Mutational analysis of a minibinder against a clostridial MazG-like protein

The target was a MazG-like family protein from Clostridium, with the sequence: MENNQDLKIMVDDIEMLLDGILLSGVSVTLGGTLREVNRLAVSCDKFGLKEGASMLFKLEEALKMKRHSLNFDLDEVVKILAVLGSYVSLIKDKMKKL

The starting design was an 88-residue minibinder, with the sequence: MSKKKEFAKLARKLLQELAAAGASSEELKIVYLLIQVIAAYFNPSKNKEVKKEVKANKKKVVKIIKNSPKAQKIIKKLMKIVKKIEKQ

This is the structural model for those sequences.
Amino acid sequence: MENNQDLKIMVDDIEMLLDGILLSGVSVTLGGTLREVNRLAVSCDKFGLKEGASMLFKLEEALKMKRHSLNFDLDEVVKILAVLGSYVSLIKDKMKKL
Amino acid sequence: MSKKKEFAKLARKLLQELAAAGASSEELKIVYLLIQVIAAYFNPSKNKEVKKEVKANKKKVVKIIKNSPKAQKIIKKLMKIVKKIEKQ
Repeated sequence: MENNQDLKIMVDDIEMLLDGILLSGVSVTLGGTLREVNRLAVSCDKFGLKEGASMLFKLEEALKMKRHSLNFDLDEVVKILAVLGSYVSLIKDKMKKL
Repeated sequence: MSKKKEFAKLARKLLQELAAAGASSEELKIVYLLIQVIAAYFNPSKNKEVKKEVKANKKKVVKIIKNSPKAQKIIKKLMKIVKKIEKQ
């Protein structure tokens, strides 16, 4: 990665996003949160982090469904939170070895 | 440093550990709901439905946690953090 600082900022922002969702609960998703999820998904894609981008785009879609309906797939959202958390941890571990 | 931030990181780690241990999406959801019940002491995200669902699935939650010493350790840490926040 040629710009380690930008990658570090993005990964930290993803971590903060996940922590914020867990603290407030999925049911209290704000429009600002949705915009941040999209921004980070696009950023992941630009960094070539295809799996991260895919997970964040899926998270965005699921949270949009929640804002419009109580019948959204909470099982899927929680799974994404867990898997994305693991993904972020792996990236952070690789960055420490650089 | 924020006790809430420490709580969030441990909660995320709990879900990660259970997912790695093979917990189903339904089981992960139930543990997530447990996290929300625990967080109720400092988080206004309250839901009678959440408490009801956790209660209805108590045996599944106990079984998942009983089979994971790492999960048990994390849950103990989560409870300690909540107790510290209650004193403030």

All structures and effects on binding described here were predicted by computation rather than measured.

(1) The first variant carried L78I in helix 4 of the binder, where the leucine had no lasting contact with the target. It was superior to the starting design by the score and became the running best. The isoleucine made no lasting contact either. Elsewhere, binder F7 came to rest against target L23, and binder R12 lost contact with target L22, but these indirect shifts did not clearly explain the gain.

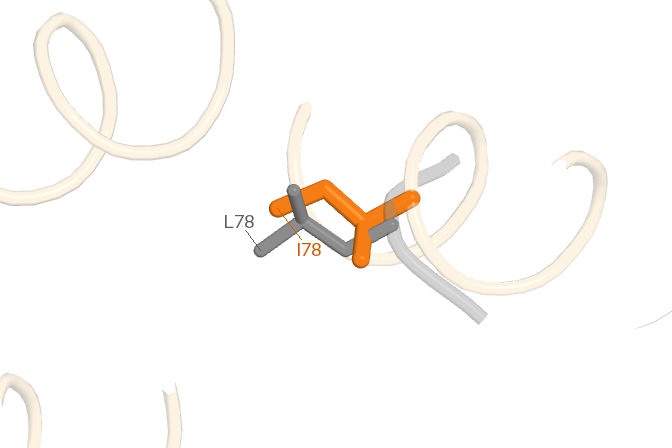
The L78I site, with no target residue near enough to draw; close-ups show the old side chain in gray, the new one in orange and target residues in blue. Only one of the repeated predictions is pictured each time, with dashes for its possible hydrogen bonds; the text follows the consensus of the predictions, so the two can differ.

(2) The mutation K29R replaced a helix 2 lysine that lay against target L74 and D75 and formed a salt bridge with D75. Predicted binding was essentially unchanged, and the running best kept its lysine. Arginine made the same contacts, including the salt bridge, suggesting that either long, positively charged side chain could serve here.

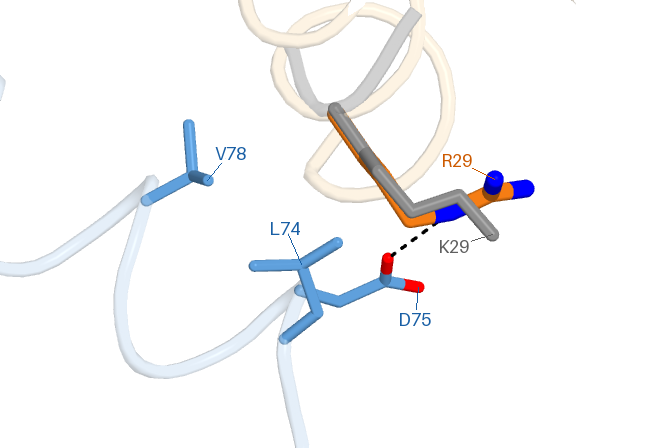
Binder mutation K29R, with target L74, D75 and V78.

(3) In helix 1, A20Q changed an alanine that had no persistent contact with the target. The variant was level with the running best by the score and was not retained. The longer glutamine reached target S86 and formed a hydrogen bond with it. Such a bond may add little alone, because both polar groups give up bonds to water in making it.

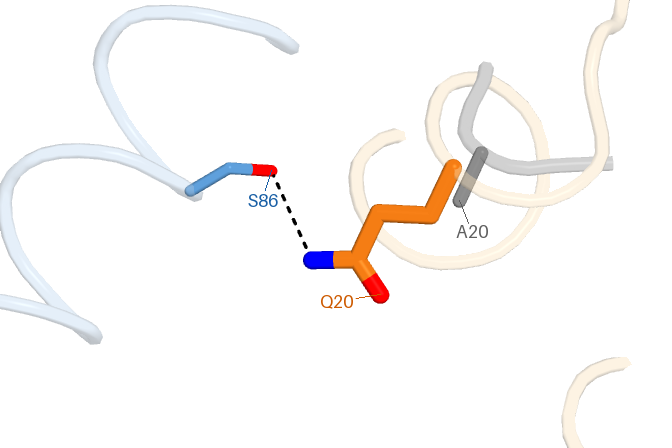
Binder mutation A20Q, with target S86.

(4) The neighbouring alanine, which only grazed target A82, was enlarged by A19Y. This variant was expected to bind about as well as the running best, which stayed in place. The tyrosine settled against target A82 and V83, while binder L28 lost its contact with target K79. The added hydrophobic packing and the loss may have offset each other.

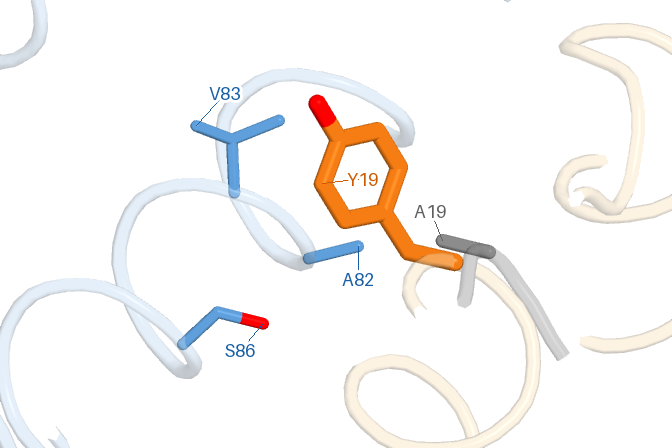
Binder mutation A19Y, with target A82, V83 and S86.

(5) The mutation S25E put glutamate in place of a helix 2 serine that rested against target D75. A weaker binder was expected, and the mutation was dropped. The new carboxylate lay close to that of target D75, making charge repulsion the likely cause. The interface also rearranged: binder F7, L15 and L28 lost contact with target L23, V78 and K79, respectively, and new contacts with target L22, S27 and V28 apparently did not compensate.

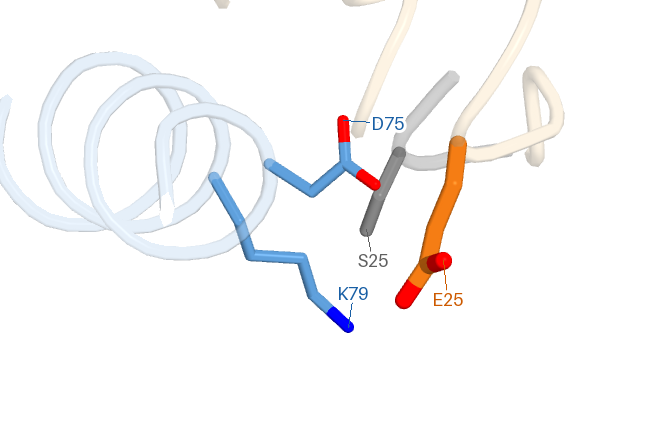
Binder mutation S25E, with target D75 and K79.

(6) Binder L15, in helix 1, sat among the hydrophobic target residues L22, V78 and A82, and L15F made it aromatic. By the score, the variant was inferior to the running best and was set aside. Phenylalanine kept target V78 and A82 and reached L81, but gave up L22. Although some other contacts formed, binder F7, Q16 and L28 parted from target L23, S86 and K79, respectively. The ring was probably too bulky to fit without shifting the surrounding interface.

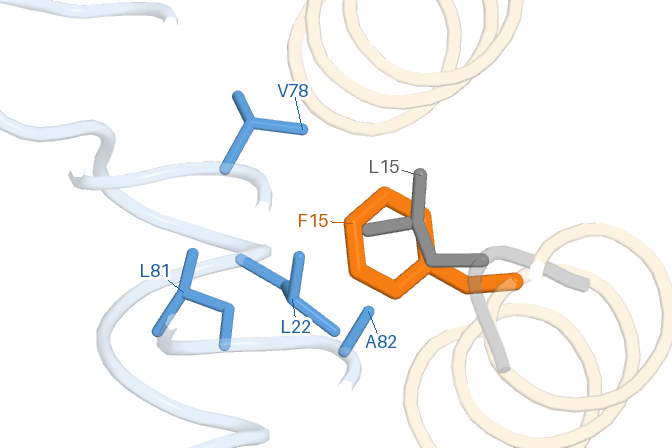
Binder mutation L15F, with target L22, V78, L81 and A82.

(7) One variant combined A19Y, A20Q and E86K. Binder A19 had only brushed target A82, while A20 and the helix 4 residue E86 had no lasting target contact. The combination was expected to be a stronger binder and became the running best, adding all three mutations to L78I. Binder Y19 again lay against target A82 and V83, Q20 hydrogen-bonded to target S86, and L28 lost target K79; binder K86 did not engage the target. Since neither helix 1 mutation had helped alone and E86K was not tested separately, the gain could not be assigned to any one of them.

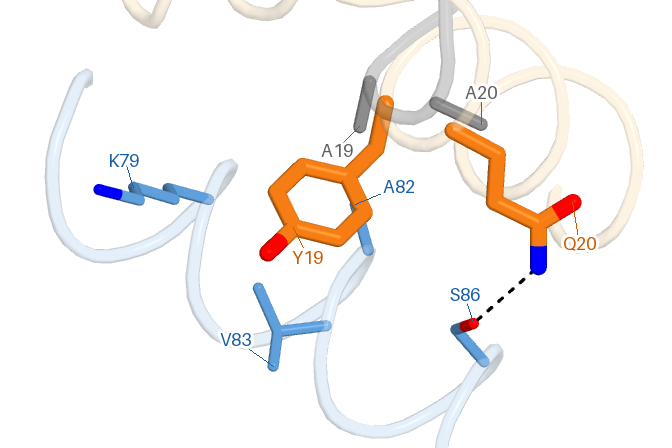
Binder mutations A19Y and A20Q, with target K79, A82, V83 and S86.

(8) The mutations K9Q, Y32E and F42Y were made together. Binder K9 and F42 had only marginal contact with target D19 and L23, respectively, whereas Y32, in helix 2, nestled against target L22, V26, L74 and V78 and hydrogen-bonded to the V26 backbone. The variant was far inferior to the running best by the score and was discarded. It could not be placed reliably on the target, so no new contacts could be described. Putting a charge into a hydrophobic site through Y32E was a plausible cause, although the three mutations were not separated.

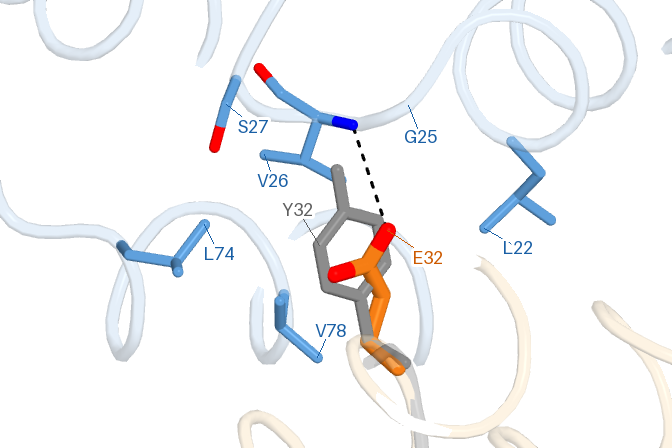
Binder mutation Y32E, with target L22, G25, V26, S27, L74 and V78.

(9) With L15S, a small polar residue replaced the binder leucine that contacted target L22, V78 and A82. The result was expected to be a weaker binder than the running best, and leucine was kept. Serine retained only a faint contact with target A82, probably leaving the hydrophobic patch poorly covered. Together with L15F, this suggested that the site suited a nonpolar side chain of intermediate size.

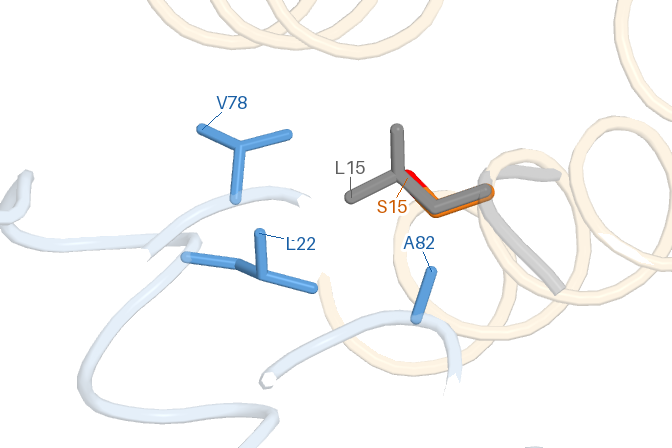
Binder mutation L15S, with target L22, V78 and A82.

(10) The mutation A40Q lengthened a helix 2 residue that had no sustained contact with the target. Superior by the score, this variant became the running best. The glutamine also lacked a sustained target contact, but binder Q16, on helix 1, gained a hydrogen bond to target S89. A small adjustment in how the binder sat might have been responsible, though the contacts did not show how position 40 would cause it.

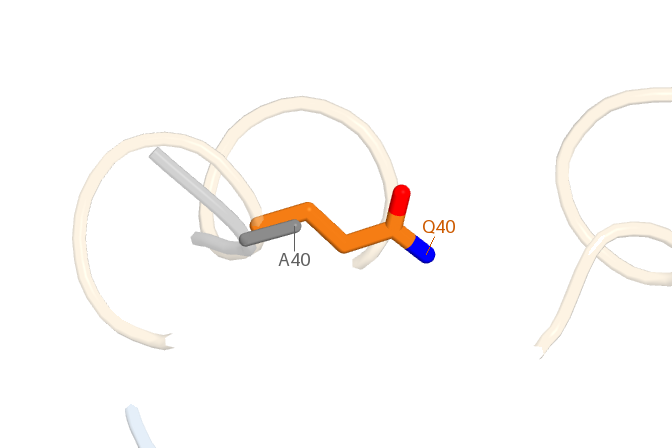
The binder's A40Q site, with no target residue near enough to draw.

(11) In helix 1, F7M exchanged a phenylalanine lying against target L23 for methionine. The variant was inferior to the running best by the score and was not carried forward. Methionine only skimmed target L23, and binder R12, L15 and Y32 lost packing against target D19, V78 and L22, respectively, while contacts appeared with target G25, S27 and D75. The rigid ring may have seated the binder in a way that the flexible methionine could not.

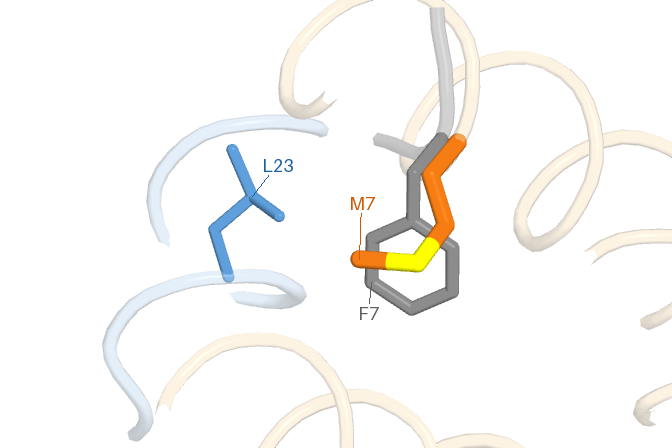
Binder mutation F7M, with target L23.

(12) The single mutation Y32R replaced the tyrosine that contacted target L22, V26, L74 and V78 and bonded to the V26 backbone. A much weaker binder was expected, and the running best stood. No reliable bound arrangement emerged. Arginine is long and can donate hydrogen bonds, but its charged tip was probably ill suited to these nonpolar neighbours. The same reading fitted the variant containing Y32E, which had put the opposite charge there.

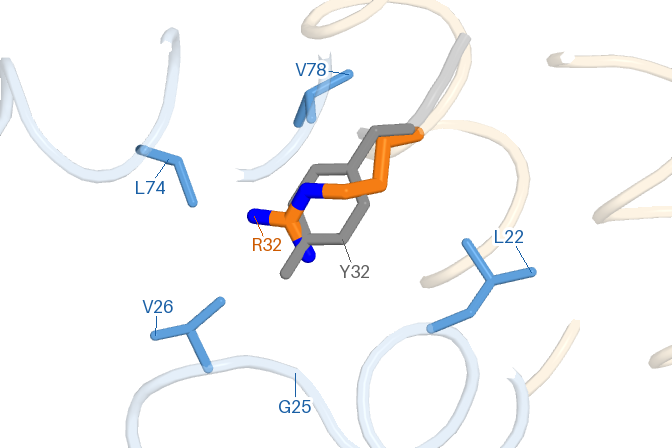
Binder mutation Y32R, with target L22, G25, V26, L74 and V78.

(13) Binder R12, in helix 1, lay along target E15, L18 and D19 and formed salt bridges with both acidic residues; R12N made it short and neutral. By the score this variant was far inferior to the running best, and arginine was retained. Asparagine touched target L18 and L22 and hydrogen-bonded to D19, but both salt bridges were gone. A neutral hydrogen bond seemed a poor substitute for a positive charge beside two carboxylates.

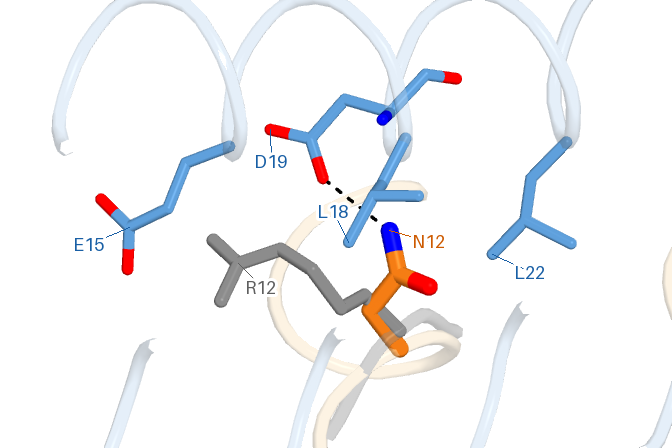
Binder mutation R12N, with target E15, L18, D19 and L22.

(14) The mutation K29R was tried again, now in a running best that had acquired A19Y, A20Q, A40Q and E86K. The lysine still contacted target L74 and formed its salt bridge with target D75. The variant was expected to be neither a stronger nor a weaker binder, and it was not adopted. Arginine once more reproduced the lysine's contacts, supporting the view that the two were interchangeable here.

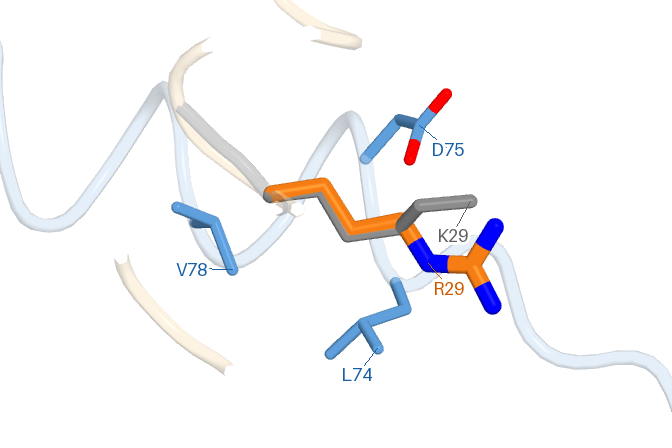
Binder mutation K29R, beside target L74, D75 and V78.

(15) In helix 2, L33I swapped a leucine that lightly touched target L74 for its isomer. The variant was expected to be a weaker binder than the running best and was dropped. Isoleucine had no lasting target contact, and binder R12 lost its packing against target D19. Branching nearer the backbone may have disturbed the binder's own helical packing, but such small contact changes left the cause uncertain.

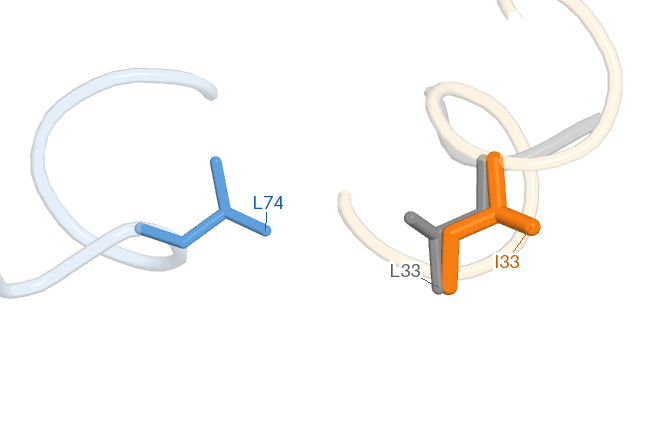
Binder mutation L33I, with target L74.

(16) The mutation R12Y placed an aromatic ring where arginine had contacted target L18 and paired with target E15 and D19. The score marked this variant as far inferior, leaving the running best unchanged. Tyrosine lay against target L18, L22, L81 and G85 and hydrogen-bonded to the backbones of L81 and G85, while other contacts were both gained and lost. As with R12N, the salt bridges disappeared, and even extensive new packing apparently could not replace them.

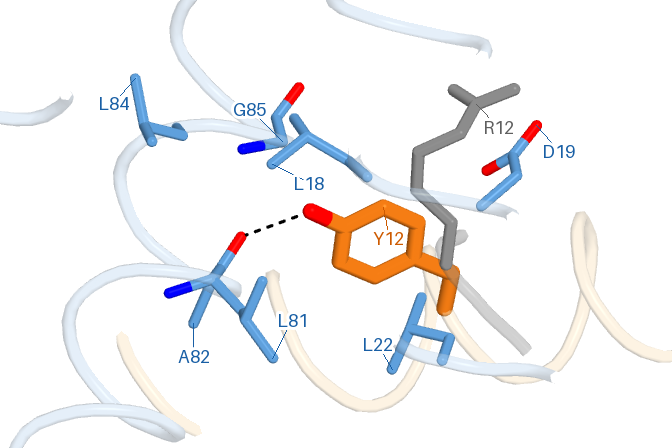
Binder mutation R12Y, with target L18, D19, L22, L81, A82, L84 and G85.

(17) With S25A, the hydroxyl was removed from a binder serine in glancing contact with target D75 and K79. The variant was comparable to the running best by the score, so serine stayed. Alanine rested more fully against both target residues, without evident benefit. Set beside S25E, this implied that the position tolerated small neutral residues better than a longer acidic one.

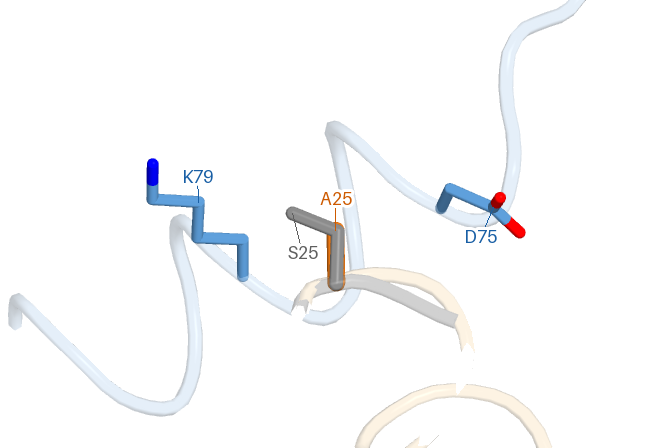
Binder mutation S25A, with target D75 and K79.

(18) Another variant combined K9M, I35F and F42A. Binder K9 and I35 had only grazed target D19 and L22, respectively, while F42 lay against target L23. This was expected to be a much weaker binder than the running best and was rejected. Binder M9 still grazed target D19, but neither F35 nor A42 held a target contact, and binder F7 and L15 lost target L23 and V78, respectively. Withdrawing both phenylalanines from target L23 may have mattered, as may the added bulk at binder position 35; no variant distinguished these causes.

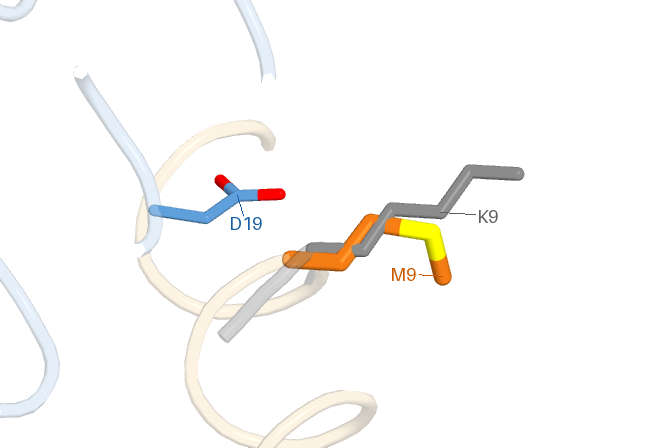
Binder mutation K9M, with target D19.

The best design overall was variant 10, which carried A19Y, A20Q, A40Q, L78I and E86K. It was far superior to the starting design by the score, and its interface was predicted with confidence. Its sequence was: MSKKKEFAKLARKLLQELYQAGASSEELKIVYLLIQVIAQYFNPSKNKEVKKEVKANKKKVVKIIKNSPKAQKIIKKIMKIVKKIKKQ

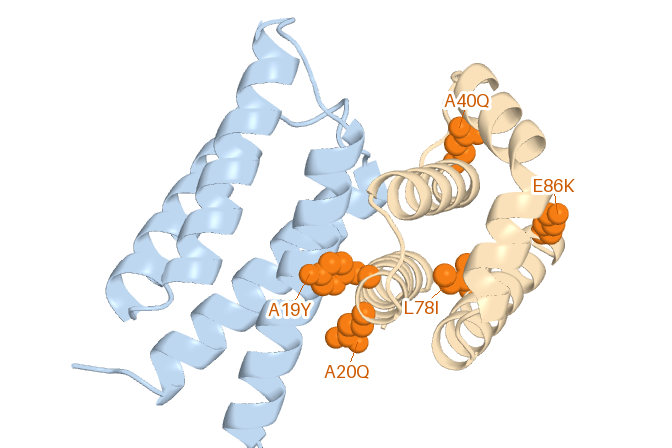
The whole final complex, with the target in pale blue, the binder in pale orange and the side chains that differ from the start as orange spheres.

Taken together, the predictions favored a binder whose first two helices covered the target's hydrophobic surface and met the nearby acidic residues with positive charges. The clearest preferences were at binder positions 12 and 32: an arginine to pair with target E15 and D19, and a tyrosine to cover target L22, V26, L74 and V78 while bonding to the V26 backbone. Binder position 15 suited leucine, against target L22, V78 and A82, and position 7 suited phenylalanine, against target L23. Binder F42 also covered L23, although it was never changed alone. Near target D75, lysine or arginine served equally at binder position 29, as did serine or alanine at position 25. Binder K4, A8, Q16 and Q36 made further contacts whose importance was not tested.

The predicted gains came with these residues left intact. Binder Y19 and Q20 extended the interface over target A82, V83 and S86, but were favored only in a combination that included E86K, while L78I and A40Q helped without lasting target contacts, for reasons that remained unclear. The predictions argued against removing the charge at binder position 12, introducing one at position 32, or placing an acid beside target D75. They also disfavored a bulkier or a small polar residue at binder position 15, methionine at position 7 and isoleucine at position 33. Additional contacts did not in themselves improve predicted binding; matching the charge and size that each site could accept appeared to matter more.